Student: How can a binder cover a greasy helical patch while accommodating the lysines and arginines around it? That is the problem on this bacterial anti-sigma factor antagonist.

Target: MNLTIEPRESHVLARIEDTRLDALSAPDFKARMAGALTGSAPKVVLDLSPVSFIDSAGLASILSLVKGLPEGGDLRIAGARDAVRAVFRLTRLDKVLALHDTVEDAVAAVEAR

Starting binder: PNENEEERRRMRRELRIIQDLFEEVIYRILFGDRDGDEDDEDEDERMFMRLMEIMDRLREQLEENQ

Co-folded model of the target and the binder:
């Protein structure tokens, strides 16, 4: 899958460059994120703006990522739109994860503490 | 009462029950005590996937009965 991971001063910016996070792509996403985030208390901004479809395997991979965060870590969702945003609401995952309209909003929230 | 309306009401009740189960399973996955027992983690993930499937079917049925 196409995934861009950019470490920054205050956070790690990850962008899913594919339109689908599904059973085919989720294992690779999970493995690459786990490798990038191990060993620190990262503040993660996950940009889902290119993603137009997510299934149960995709959601499970995001949950696994949050579960694997070290103490003090944080994961925020940016850019989830339309069907993807609806899936977060229907599963109540939006009560556990902060959803932001844009990467800019998510980064501002990380930097404001 | 309208049979379609009663059926929709029943399906909406079931969907809300499934959503409540989602919250419980998500909380267990994220905050449950799982040190040293990987079998419980696999069961929680399978339950999450089953709940997602049931929710998708209920949503689809509600849309068809509109």
């Amino acid at each position: 899958m196409n995934l861009t991971i950019e470490p920054r001063e205050s956070h790690v910016l990850a962008r899913i460059e594919d339109t689908r996070l599904d059973a085919l792509s989720a294992p690779d996403f999970k493995a690459r994120m786990a490798g990038a985030l191990t060993g620190s208390a990262p503040k993660v901004v996950l940009d889902l703006s290119p993603v137009s479809f997510i299934d149960s395997a995709g959601l499970a991979s995001i949950l696994s990522l949050v579960k694997g965060l070290p103490e003090g870590g944080d994961l925020r969702i940016a850019g989830a739109r339309d069907a993807v945003r609806a899936v977060f609401r229907l599963t109540r995952l939006d009560k556990v994860l902060a959803l932001h309209d844009t990467v800019e909003d998510a980064v501002a929230a990380v930097e404001a503490r | 009462p309208n049979e379609n309306e009663e059926e929709r009401r029943r399906m909406r009740r079931e969907l809300r029950i499934i959503q409540d189960l989602f919250e419980e399973v998500i909380y267990r996955i994220l905050f449950g005590d799982r040190d040293g027992d990987e079998d419980d983690e696999d069961e929680d993930e399978r339950m999450f996937m089953r709940l997602m499937e049931i929710m998708d079917r209920l949503r689809e049925q509600l849309e068809e009965n509109q």

Tutor: The binder's first helix lies against target L63, T91, R92 and L93, and its second runs past target S56, A60 and L90. Every structure and binding effect here is a computed judgment, not a measurement.

Student: Would the binder mutant E23A/E45I/F48W be a stronger or weaker candidate?

Tutor: Weaker, by prediction, with no reliable placement. E23A removes a salt bridge to target K95, and tryptophan may crowd target L59, A60 and L63, where F48 rests. Neither can be blamed alone.

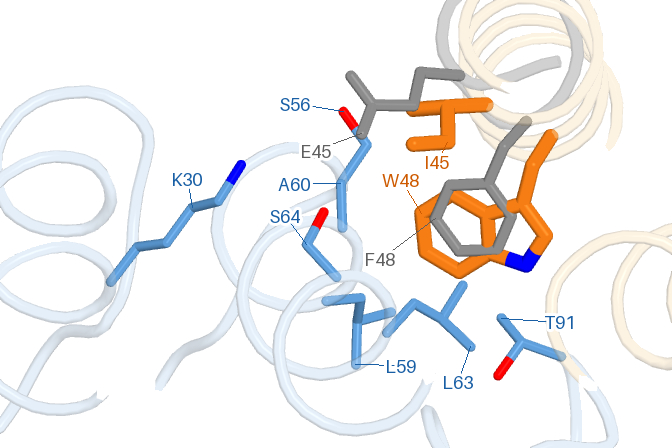
F48W and E45I near target L59, A60 and L63, with old side chains gray, new ones orange and target residues blue. Here and below, any dashes link polar atoms that lie close in one sampled model; the text goes by what most predictions agree on, which may be fewer bonds.

Student: True or false: Q19E/E23L/M55V strengthens binding.

Tutor: False; predicted binding weakens and the pose becomes uncertain. Glutamate cannot donate Q19's hydrogen bond to the target's L90 backbone, leucine cannot form E23's salt bridge, and valine shortens the reach toward target T91. Any could matter.

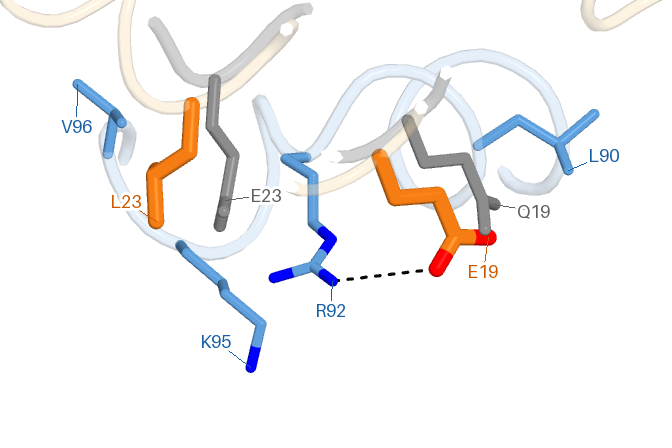
Q19E and E23L near target L90, R92 and K95.

Student: True or false: F22Y/I29D would boost affinity.

Tutor: False; predicted affinity drops, without a dependable pose. Both mutations make first-helix side chains more polar, beside target T91 and K67 respectively, perhaps making burial costlier.

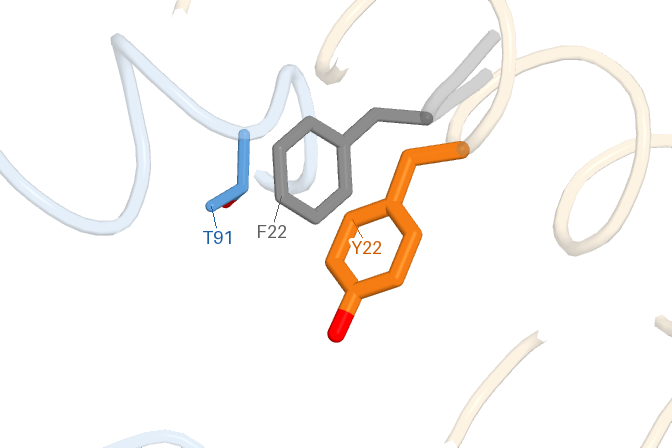
F22Y beside target T91.

Student: Is binding worse or better with E41Q?

Tutor: Neither, as modelled. The second-helix salt bridge to target K67 becomes a glancing contact. Binder R34 also stops crowding that lysine's like charge, which may compensate.

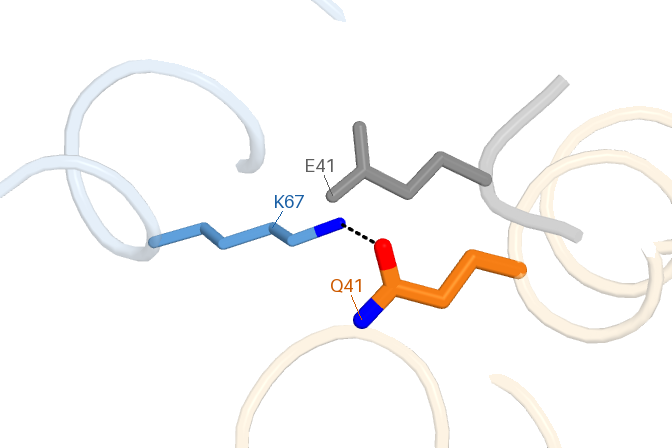
E41Q beside target K67.

Student: Does the binder bind better with R59K?

Tutor: No, about the same is predicted. Both side chains lean on target L90 from the second helix, presumably through their hydrocarbon stems.

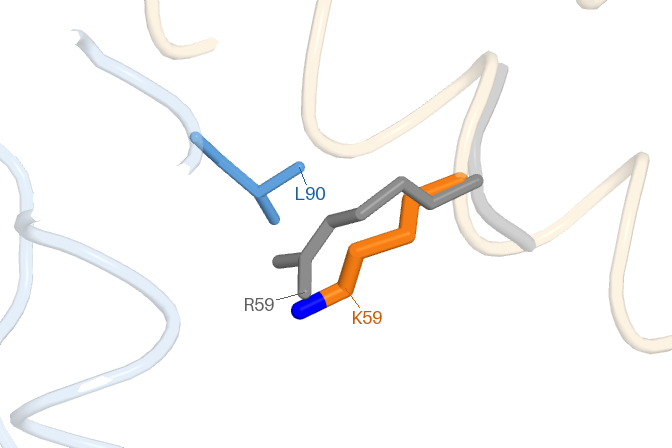
R59K beside target L90.

Student: Is F22K worth it?

Tutor: Probably not; binding is predicted to fall, and the placement is unreliable. The ring against target T91 becomes a positive charge, which nearby target R92 may repel.

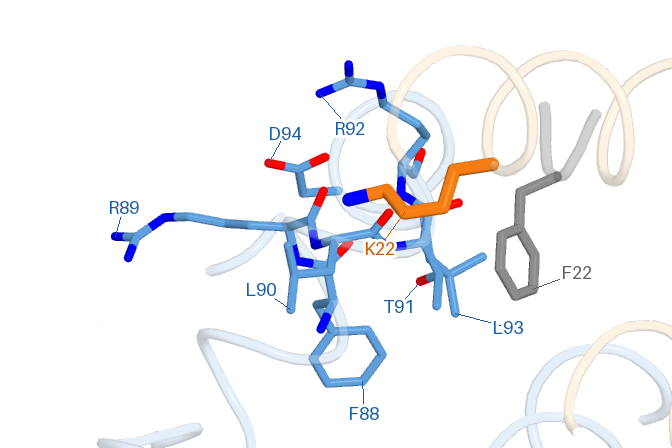
F22K overlaid on the earlier pose, near target T91 and R92.

Student: Is E23V/I29D/E45Q a stronger or weaker candidate?

Tutor: Weaker, the prediction suggests, with no settled pose. The bridge to target K95 goes again, but valine and aspartate also suit helices poorly, so the cause is unclear. The starting design remains the running best.

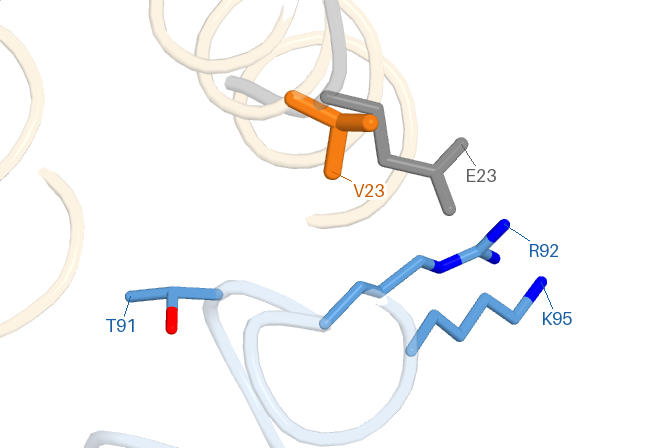
E23V near target T91, R92 and K95.

Student: True or false: D56L strengthens binding.

Tutor: True; predicted binding improves greatly, making this the running best. The second-helix aspartate had no lasting target contact. Leucine grazes target L90, which binder L15 now also meets, though binder L30 leaves target V96. Such modest changes hardly explain the gain; removing a charge beside a greasy surface may contribute.

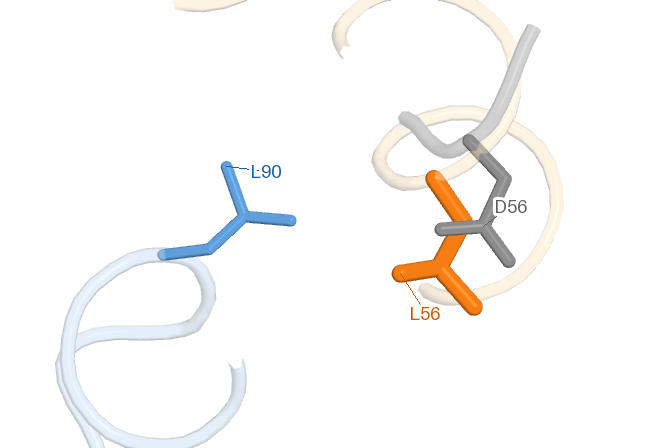
D56L beside target L90.

Student: True or false: adding M49F would boost affinity.

Tutor: True, predicted affinity rises, and the mutation is kept. Methionine touched target S56 and A57; phenylalanine covers S56 and A60. A flat ring plausibly suits these small residues, even though binder I26 loses touch with target L63.

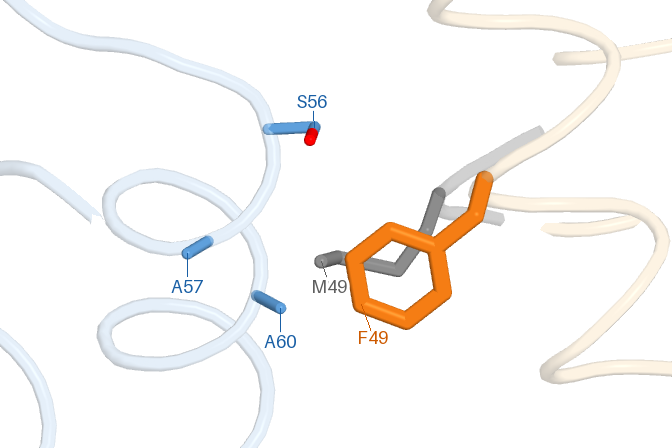
M49F near target S56, A57 and A60.

Student: Is binding worse or better with R59Q?

Tutor: Neither; it is predicted to hold level. Glutamine still rests against target L90, suggesting the positive charge is dispensable.

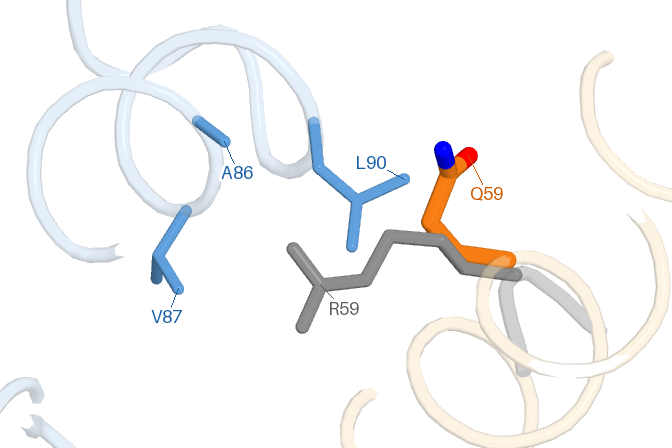
R59Q near target A86, V87 and L90.

Student: Does it bind better with I29V?

Tutor: No, worse in the model. Both residues only brush target K67, and binder F49 even gains target A57, so the contacts don't explain it. Valine's lower helix propensity might.

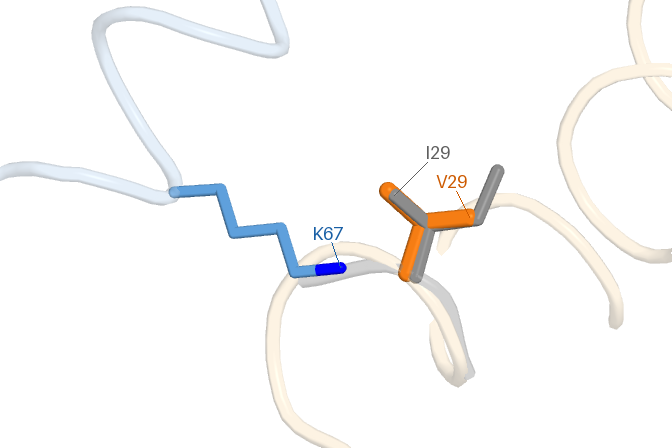
I29V beside target K67.

Student: Would Q19E/F48V/M52S be worthwhile?

Tutor: Probably not; a steep fall is predicted, with no trustworthy pose. Q19 was hydrogen-bonding to target L90 and R92, while F48 and M52 covered the patch around target L59. Shrinking both probably strips away much of that cover, though their shares are unknown.

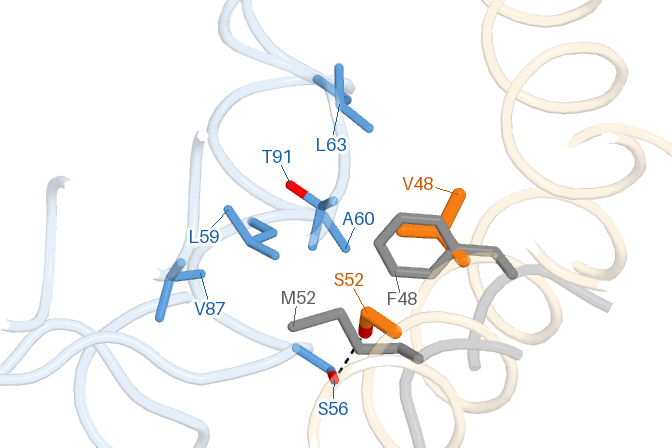
F48V and M52S near target S56, L59, A60 and L63.

Student: Would F22N/E53N/M55L be stronger or weaker?

Tutor: Stronger, it is predicted, and all three carry forward. N22 replaces ring contact with a hydrogen bond to the target's T91 backbone. N53 hydrogen-bonds to target S56, where glutamate had no regular partner, and L55 retains methionine's contacts with target L90 and T91. Binder I26 also gains target L63 and V96, while F48 leaves target L59. Neutral amides seem to suit these polar spots, but the credit is shared.

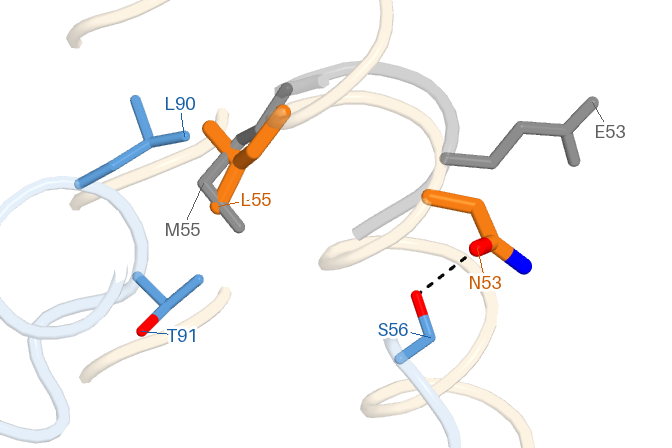
M55L and E53N near target S56, L90 and T91.

Student: True or false: F48M/R59V strengthens binding.

Tutor: False; modelled binding gets much weaker. Methionine keeps target A60 and L63 but loses L93, while valine still meets target L90. Since binder position 59 tolerated earlier changes, I suspect the missing ring, without proof.

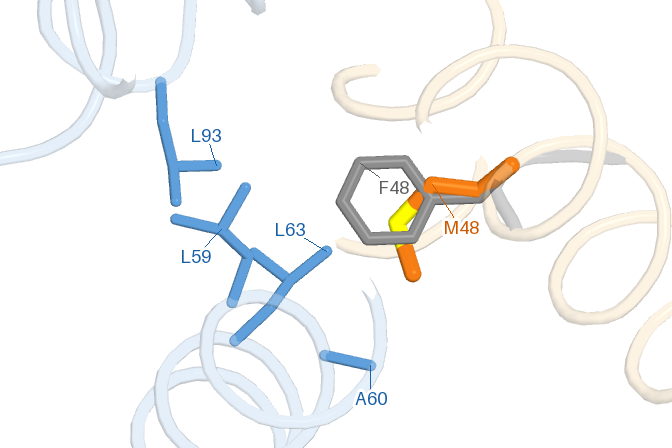
F48M near target L59, A60, L63 and L93.

Student: True or false: F48Y would boost affinity.

Tutor: False; predicted affinity plunges and the pose becomes doubtful. The only addition is a hydroxyl, which probably finds neither room nor a hydrogen-bond partner among target A60, L63 and L93.

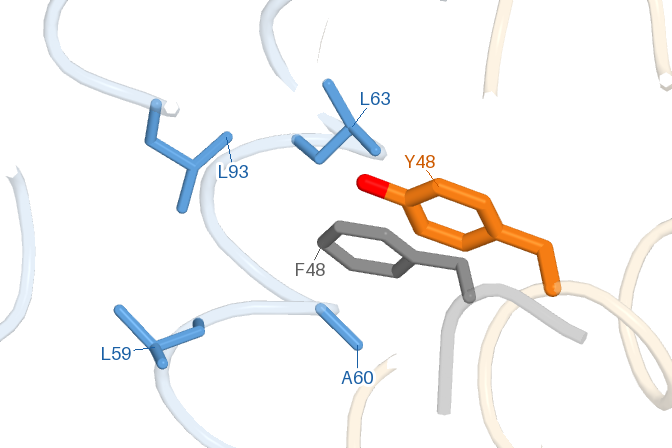
F48Y overlaid on the earlier pose, near target L59, A60, L63 and L93.

Student: Is binding worse or better with D33A?

Tutor: Neither, by prediction. This binder loop position stays clear of the target with either side chain. Binder M52 slips off target T91 at no apparent cost.

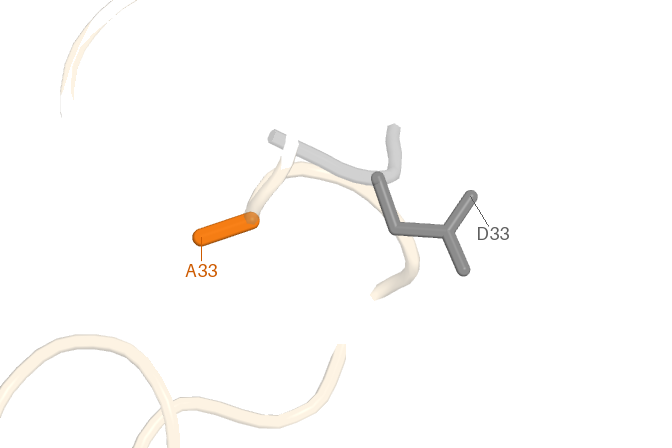
D33A, with no target residue close enough to draw.

Student: Does it bind better with E41Y/L56G/R59A?

Tutor: No, it is predicted to be worse. Tyrosine rests against target K67, but the salt bridges from binder E41 and E45 both disappear. Glycine gives up leucine's contact with target V87 and may loosen the helix, while alanine still touches target L90. The causes cannot be separated.

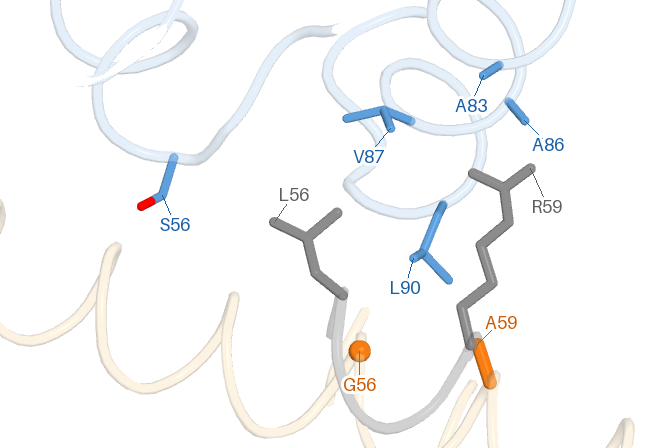
R59A and L56G near target A86, V87 and L90.

Student: What about I17R/M52V, is that worth it?

Tutor: Probably, yes; a gain is predicted, and it becomes the running best. Binder position 17 is out of contact before and after. Valine keeps target S56 and T91 but releases L59 and A60, and binder F48 regains target L59. The smaller neighbor may let the ring settle, though arginine could help indirectly.

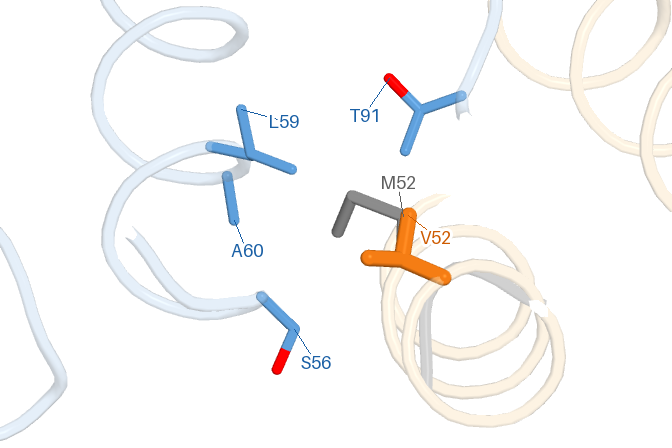
M52V near target S56, L59, A60 and T91.

Student: Would D42A/F49K be a stronger or weaker candidate?

Tutor: Much weaker, as modelled, with no convincing placement. D42 had no persistent target contact, whereas F49 covered target S56 and A57. Trading that ring for a flexible, charged chain is the likelier cause.

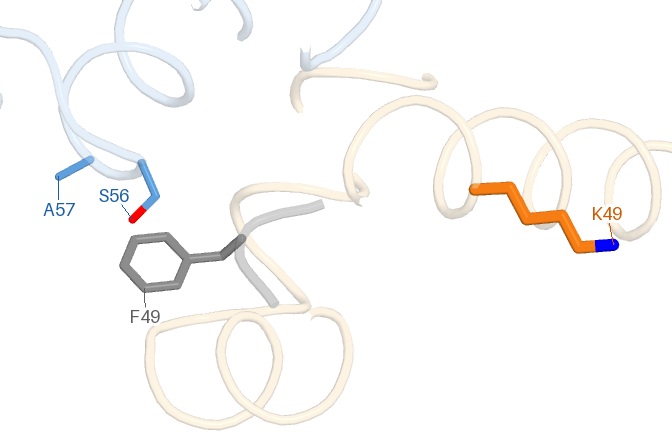
F49K overlaid on the earlier pose, near target S56 and A57.

Student: Which design is best overall?

Tutor: The one carrying I17R/F22N/M49F/M52V/E53N/M55L/D56L. It is predicted to bind far better than the start, with a confidently modelled interface.

Final binder: PNENEEERRRMRRELRRIQDLNEEVIYRILFGDRDGDEDDEDEDERMFFRLVNILLRLREQLEENQ

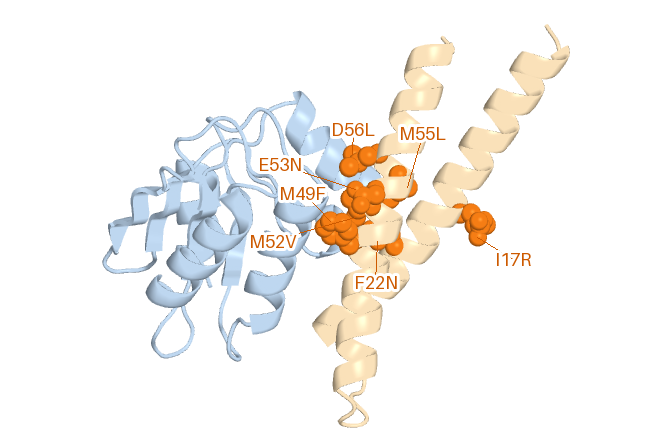
The final complex, with the target pale blue, the binder pale orange and the changed side chains as orange spheres.

Student: So what does this target want from a binder?

Tutor: The predictions favor a nonpolar center: phenylalanine at binder position 48 against target L59, A60, L63 and L93, another at 49 over target S56 and A57, and leucine rather than aspartate at 56. Binder I26, I29, L30, V52 and L55 complete the greasy face.

Around it, they favor neutral hydrogen-bonding amides: binder Q19 and N22 to the target's backbone at L90 and T91, and N53 to target S56, though none was tested alone. Acids face the basic rim, binder D20 and E23 at target R92, and E41 and E45 at target K67. Binder positions 33, 41 and 59 tolerate some change.

They argue against tyrosine at binder position 48, lysine at 22 and valine at 29. With less certainty, since other mutations came along, they also discourage replacing either phenylalanine with a smaller or charged residue, removing the acid at 23, or putting glycine at 56.